# Nanobody design against a terminase small subunit

The target is the terminase small subunit from unclassified Schitoviridae.

Target sequence: MSEVITEPTRIEQMERSLENAKQAALDLQAFERLMANRDFRDIVLNKFMVTECARYAQQSGNVMLTEQQRADALCMAQAAGHLKSFLHVYSTQLATKAGSVEGLETDLEQMRQEESEEQEG

Starting nanobody, numbered sequentially rather than by an antibody scheme: QVQLQESGGGLVQAGGSLRLSCAASGRTDDLITMAWFRQTPGKEREFVAAILLQLGTTLYADSVKGRLTISRGNAKNTVSLQMNVLKPDDTAVYYCAARVPSEELRYQYWGQGTQVTVSS

Computed backbone of the complex, before any changes:
């Protein structure tokens, strides 16, 4: 008999949630720096996701290409869409978690105060 | 460095629609997010909706989902708030806000506000 595994307390669960939300806020700051970066905007958000995507979409219907070449072109065009979808989902997840920091801090402070008052009383 | 100008407020009957617009000018190169907040007298300013300008990603307060829609406008650094099925509870001053990357996730720039009044 070497140890007992226990469930985290309500306060410990809230502390972990707050830590995760704070990490999401740091990750959101990094994401925002990336989105503001001119080279990222020019190369990825414009060149790849708009210009090259359109070119590959046209090539997927080009009768002068082999069927495999058209399929590969379609995959490249779809890659732009998948990247955009990832960026949308990731930014939404980060913003939602980061937005919860203030509320979690408030809730945690209240839970700790209530625990302290119970121990005194 | 960034100036925000709201427009489109006014008086509307319950169930009606309005479209607000906000244009950002000045040094807008690093602008990432634009948002709408609203405030009724005696209450704190309330988040309504935000949009990430580069991707169009949106976030909404639960109280407005399905009725209000934020979108990028036709001009650069312009956003709109389409407000449908308006209720008297939507009566407020609506503020446009904007942020650039920073060490804190706060909106650094604010407009003067535009009044929306929804009559019964």
């Amino acid at each position: 008999m070497s140890e007992v595994i226990t469930e985290p307390t309500r306060i410990e669960q809230m502390e972990r949630s707050l830590e995760n939300a704070k990490q999401a806020a740091l990750d959101l700051q990094a994401f925002e720096r990336l989105m503001a970066n001119r080279d990222f905007r020019d190369i990825v958000l414009n060149k790849f996701m708009v210009t090259e995507c359109a070119r590959y979409a046209q090539q997927s219907g080009n009768v002068m290409l082999t069927e495999q070449q058209r399929a590969d072109a379609l995959c490249m065009a779809q890659a732009a869409g998948h990247l955009k979808s990832f960026l949308h989902v990731y930014s939404t997840q980060l913003a939602t978690k980061a937005g919860s920091v203030e509320g979690l801090e408030t809730d945690l402070e209240q839970m700790r105060q209530e625990e302290s008052e119970e121990q005194e009383g | 460095q960034v100036q925000l100008q709201e427009s489109g407020g006014g008086l509307v009957q319950a169930g009606g629609s309005l479209r607000l617009s906000c244009a950002a000018s000045g040094r807008t190169d690093d602008l990432i997010t634009m948002a709408w907040f609203r405030q009724t007298p005696g209450k704190e300013r309330e988040f309504v909706a935000a949009i990430l300008l580069q991707l169009g990603t949106t976030l909404y307060a639960d109280s407005v989902k399905g009725r209000l829609t934020i979108s990028r406008g036709n001009a650069k650094n312009t956003v709109s708030l389409q407000m449908n099925v308006l209720k008297p509870d939507d009566t407020a001053v609506y503020y446009c806000a904007a942020r650039v990357p920073s060490e804190e996730l706060r909106y650094q720039y604010w407009g003067q506000g535009t009044q929306v009044t929804v009559s019964s």

All structures and binding outcomes here are computed, not measured.

## Design 1: I32L and Q108E

The I32L/Q108E variant is predicted to lose much of its affinity. In the starting design, I32 in CDR1 rests against target E32, M35 and A36, while Q108 in CDR3 makes no stable contact. The variant cannot be placed reliably on the target. Leucine's different branching at the interface is the likelier cause, though neither edit is tested alone.

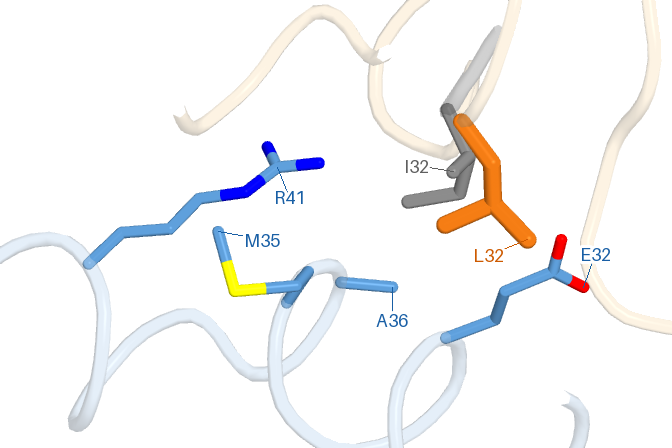
I32L overlaid on the earlier pose, with the old side chain gray, the new one orange, and target E32, M35, A36 and R41 blue. The close-ups each come from a single predicted structure, whose polar contacts are dashed; only those that persist from model to model count as bonds in the text.

## Design 2: I32T and L55G

The expectation is that I32T with L55G weakens binding greatly. L55 in CDR2 lies against target M35 and L87 and makes a backbone hydrogen bond to H88. Glycine removes that side chain, threonine makes binder position 32 smaller and more polar, and no dependable pose remains. Lost hydrophobic surface is a plausible reason.

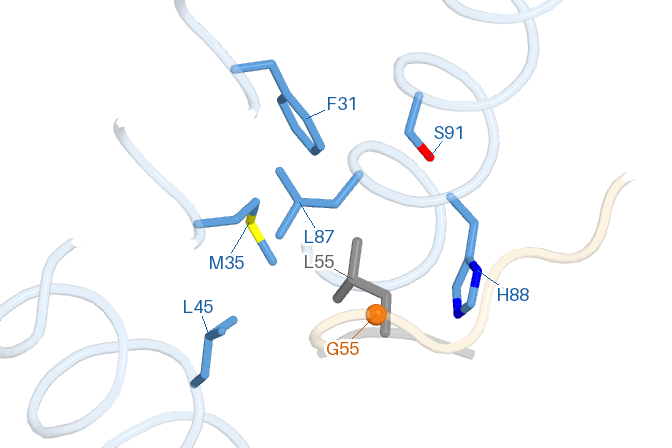
L55G overlaid on the earlier pose, near target M35, L87 and H88.

## Design 3: L55P and G56L

When L55P and G56L are applied, binding should weaken sharply. Binder G56 only grazes target H88, but it adjoins the well-packed L55. The variant's placement is uncertain. Proline restricts the backbone and replacing glycine removes flexibility, so the pair may distort CDR2 as well as removing the L55 side chain.

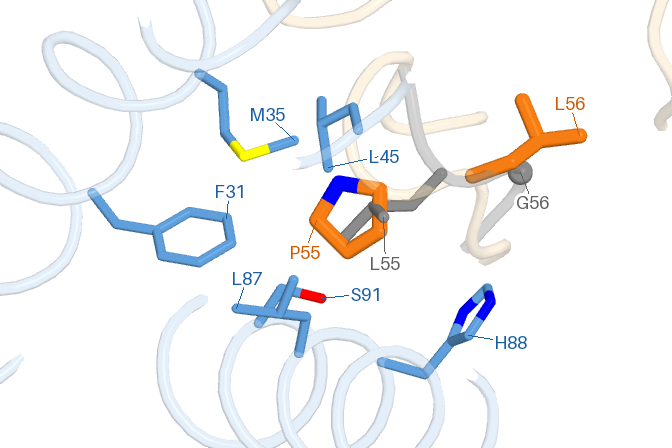
L55P and G56L overlaid on the earlier pose, near target M35, L87 and H88.

## Design 4: L31F and I32L

Per the model, L31F with I32L probably lowers affinity a great deal. L31 in CDR1 merely brushes target R41, whereas binder I32 sits firmly on the helix bearing target M35. No convincing complex forms. Both designs containing I32L fare badly, which casts suspicion on it without isolating it. The starting design remains the running best.

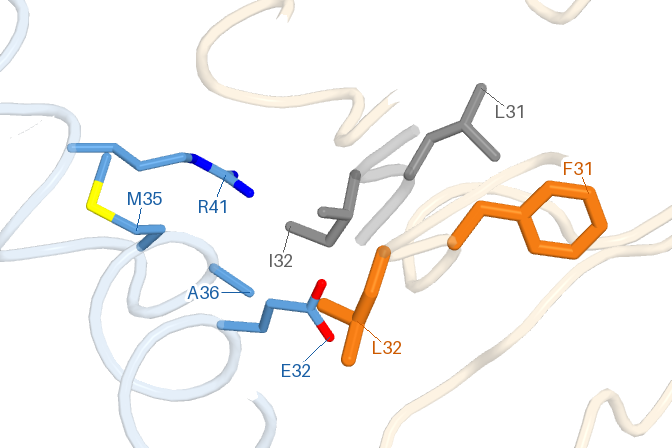
L31F and I32L beside target E32, M35, A36 and R41.

## Design 5: D30Q and E104N

The D30Q/E104N variant's predicted affinity rises above the running best. In CDR1, D30 hardly reaches target A36, but the longer Q30, whose amide can donate a hydrogen bond, bonds to its backbone. Position 104 in CDR3 only skims target Q29 before and after. The new bond may explain the gain, although each edit also removes a negative charge. Both are carried forward.

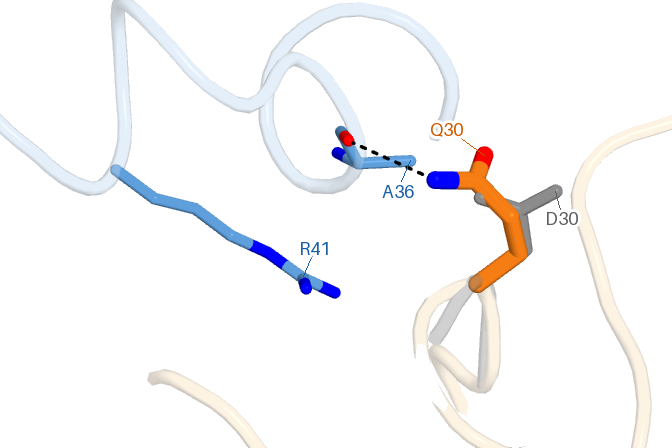
D30Q beside target A36 and R41.

## Design 6: S102V

The S102V variant loses affinity in the model. Serine and valine alike make only glancing contact with target Q29 from this CDR3 position. Elsewhere, binder Q30 loses its hydrogen bond to target A36, suggesting that the branched valine shifts how the loops sit.

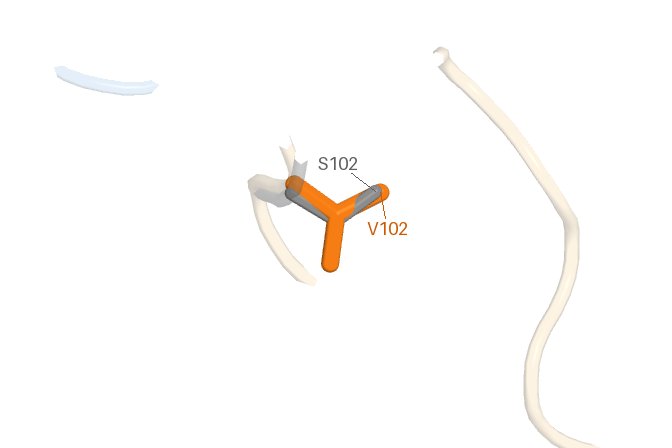
S102V, with no target residue close enough to draw.

## Design 7: L52T and L59W

Together, L52T and L59W in CDR2 are expected to leave binding about unchanged. W59 rests on target A95 as leucine does, and T52 gives up faint contacts with target F31 and S91. Binder L55 also parts from target F31, and binder T57 from target S91. The contacts do not explain why these losses cost so little. Neither edit is kept.

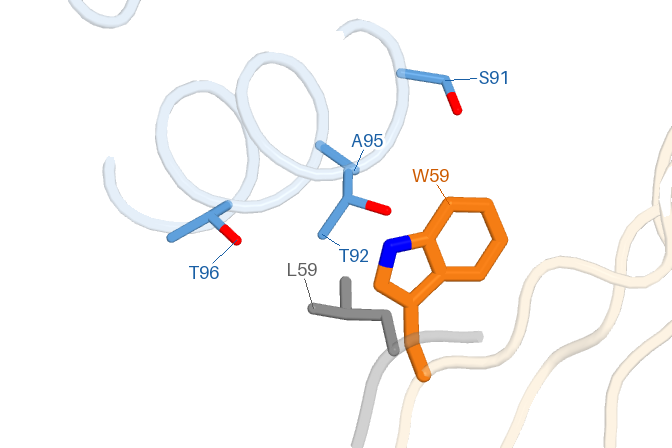
L59W beside target S91, T92, A95 and T96.

## Design 8: L55V

With L55V applied, the hold on the target should weaken greatly. In the running best, L55 nestles among target F31, M35 and L87 and keeps its backbone hydrogen bond to H88. With valine, no reliable pose emerges. Hydrophobicity alone seems insufficient here: valine is shorter and branches next to the backbone, so it may not reach the same patch.

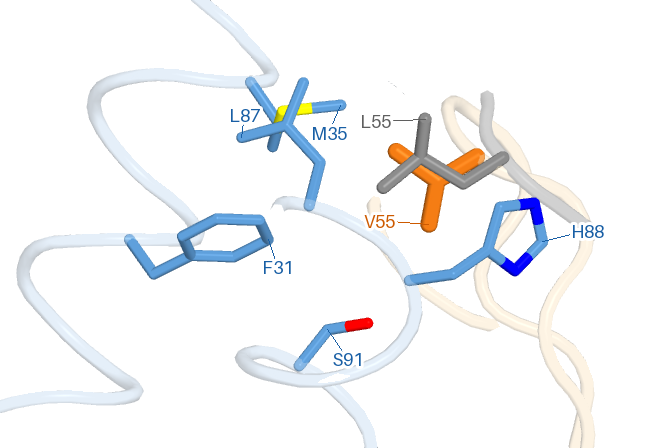
L55V overlaid on the earlier pose, near target F31, M35, L87 and H88.

## Design 9: L55V and G56A

According to the model, L55V with G56A probably lowers affinity steeply. The binder adopts a different pose, with V55 against target A25, A98 and V101 instead of F31, M35 and L87. Binder A56 has no lasting contact, where glycine grazes target H88. The new contacts probably reflect loss of the original fit.

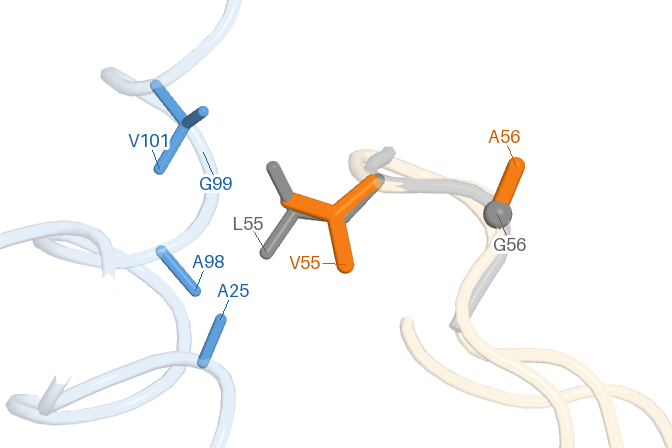
L55V and G56A near target A25, A98 and V101, with the old binder overlaid on the new pose.

## Design 10: L52H and L59F

The L52H/L59F variant's computed affinity sinks below the running best. Both side chains gain contact: H52 meets target M35, and F59 covers target T92 as well as A95. However, binder Q54 leaves target M35, and binder T57 loses its hydrogen bond and packing with target S91. The new rings may gain their contacts at their neighbours' expense.

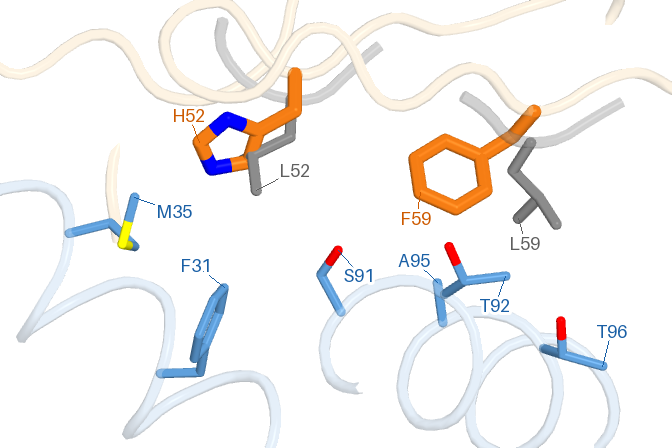
L52H and L59F beside target F31, M35, T92 and A95.

## Design 11: T57F

The T57F variant is predicted to gain affinity. T57 in CDR2 hydrogen-bonds to target S91 and lies against S91 and T92, whereas F57 settles on target K84, L87 and H88. Binder L52 gains packing against target F31, while binder Q54, L55 and L59 lose theirs against M35, F31 and A95, respectively. Burying an aromatic ring against the helix apparently outweighs these losses and the missing hydrogen bond. T57F is carried forward.

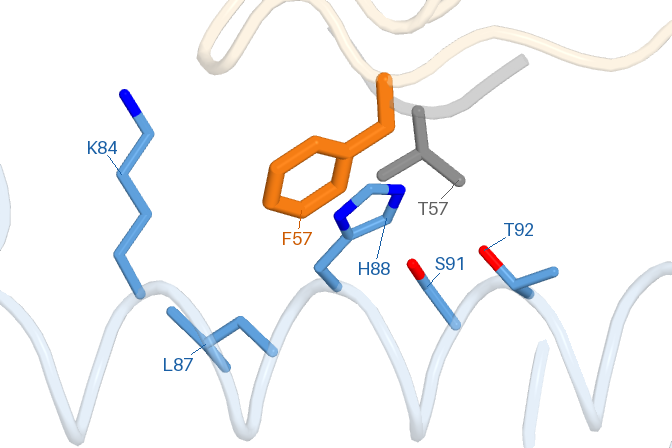
T57F beside target K84, L87, H88, S91 and T92.

## Design 12: I32V and T33V

The prediction is that I32V with T33V strengthens binding. In CDR1, V32 retains isoleucine's branching next to the backbone and its contacts with target E32, M35 and A36. V33, like threonine, only brushes target E32. Binder L52 and Q54 both gain contact with target M35, while binder L31 loses a backbone hydrogen bond to target R41. The pair may let CDR2 settle closer, but neither edit can be credited alone. Both are carried forward.

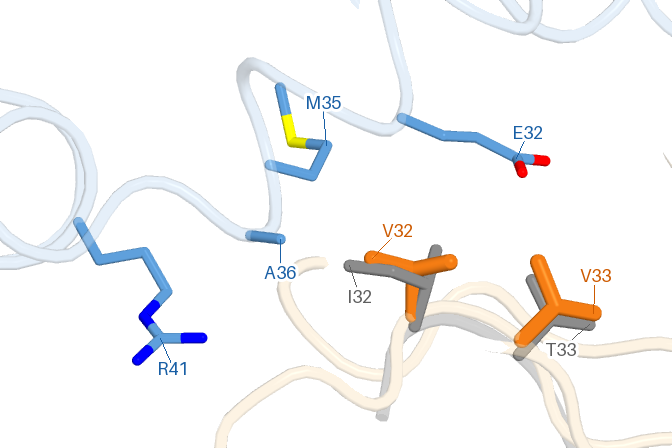
I32V and T33V beside target E32, M35, A36 and R41.

## Design 13: L55M and P101R

When L55M and P101R are applied, binding should weaken severely. Binder position 55 moves from target L45 and L87 to M35 and L45. In CDR3, R101 keeps proline's contacts with target E32 and R33 but not A36. CDR1 loses its hydrogen bonds to target R41 and A36 and its packing on M35. This loosening seems to outweigh new contacts from binder L59 to target A95 and binder E103 to target Q29.

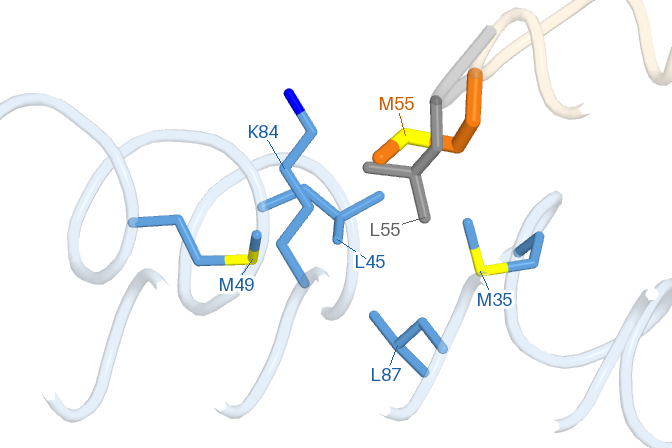
L55M beside target M35, L45, M49, K84 and L87.

## Design 14: F57L and R99S

Per the model, F57L with R99S probably cuts affinity drastically. The edits remove the ring lying on target K84, L87 and H88, along with the salt bridge from R99 in CDR3 to target E32. The variant has no trustworthy pose, and either loss could be responsible.

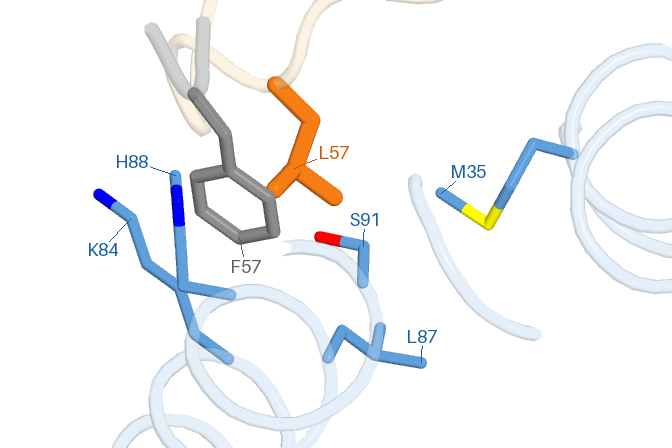
F57L beside target K84, L87 and H88.

## Design 15: P101L

The P101L variant's modelled affinity falls far below the running best. Binder P101 fits against target E32, R33 and A36, and with leucine the binder finds no clear placement. Proline's compact, rigid ring may both shape CDR3 and suit a close approach to this helix, which also fits the result for the design containing P101R.

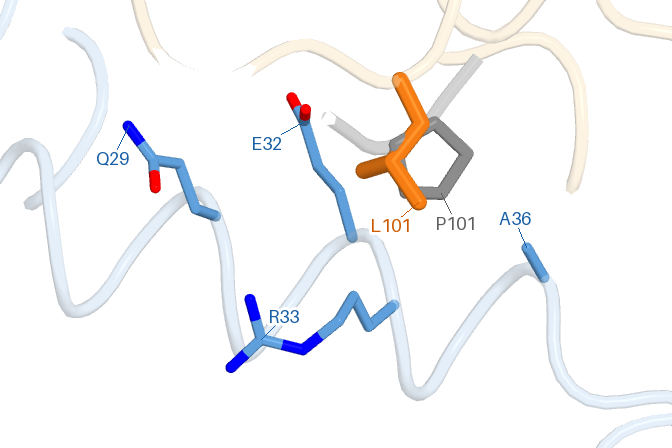
P101L beside target Q29, E32, R33 and A36.

## Design 16: L52W

The L52W variant is computed to lose affinity. Binder L52 lies on target F31 and M35, while tryptophan instead reaches target L28 and A95 and hydrogen-bonds to E32. The added bond apparently does not make up for leaving a hydrophobic patch that leucine fits well.

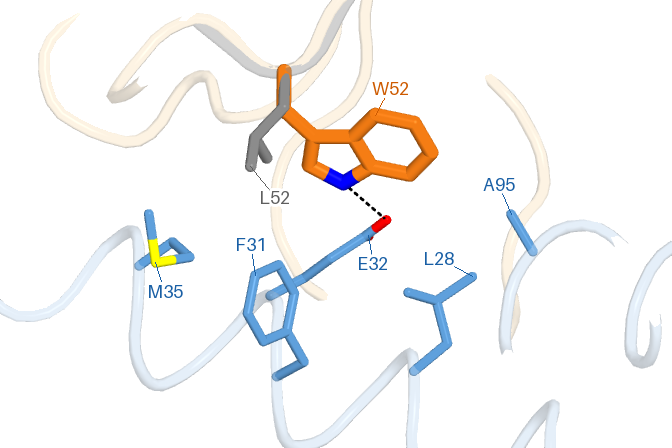
L52W beside target L28, F31, E32, M35 and A95.

## Design 17: R99W and L105M

R99W with L105M is expected to weaken binding greatly. In CDR3, R99 pairs with target E32, and L105 rests on target A25, L28 and Q29. The variant's pose is too uncertain to show new contacts. Tryptophan cannot form the salt bridge, a loss shared with design 14, though L105M may also contribute.

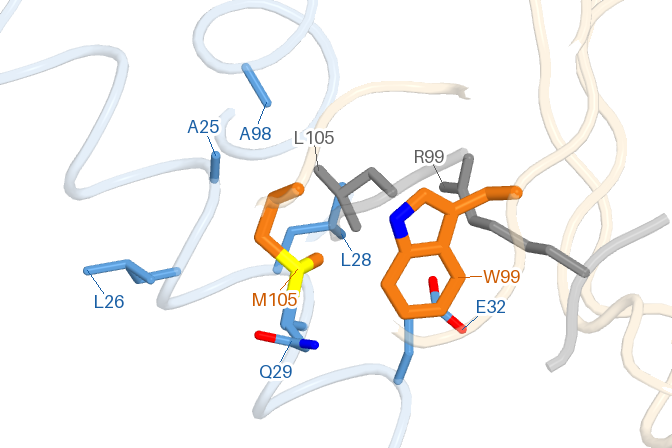
R99W and L105M beside target A25, L28, Q29 and E32.

## The overall best design

Design 12 is the best overall, carrying D30Q, I32V, T33V, T57F and E104N. It is predicted to bind far better than the starting design, and its interface is modelled with confidence.

Final sequence: QVQLQESGGGLVQAGGSLRLSCAASGRTDQLVVMAWFRQTPGKEREFVAAILLQLGFTLYADSVKGRLTISRGNAKNTVSLQMNVLKPDDTAVYYCAARVPSENLRYQYWGQGTQVTVSS

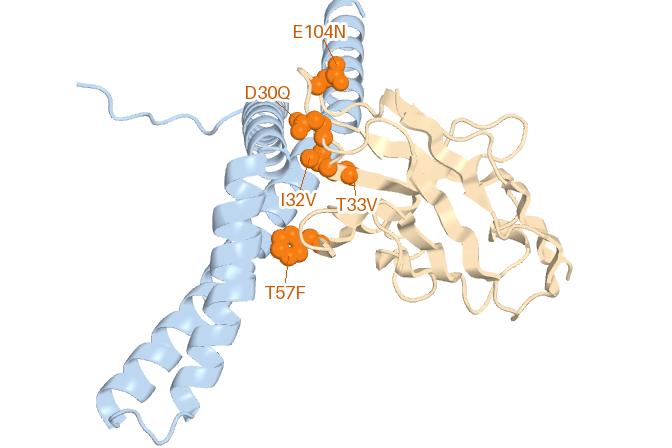
The final complex, with the target pale blue, the binder pale orange and the side chains that differ from the start as orange spheres.

## What this target wants from a binder

The predictions favor closely fitted hydrophobic side chains in CDR2: leucine at 52 for target F31 and M35, leucine at 55 for target L45 and L87, and phenylalanine at 57 for target K84, L87 and H88. Binder Q54 adds packing against target M35, R41 and L45.

In CDR1, they favor valine or isoleucine at 32 against target E32, M35 and A36, supported by hydrogen bonds from binder D29 to target R41 and from binder Q30 to the backbone of target A36. In CDR3, they favor a positive R99 opposite target E32, a rigid P101 against the same helix, and L105 on target A25, L28 and Q29. The evidence for binder positions 30, 32, 99 and 105 comes only from paired edits, and that for 29 and 54 only from contacts.

The predictions argue against shortening binder L55, replacing P101, or putting tryptophan at 52 or valine at 102, and less directly against leucine at 32 or losing the charge at 99. They do not reliably reward a new contact when established ones are lost along with it.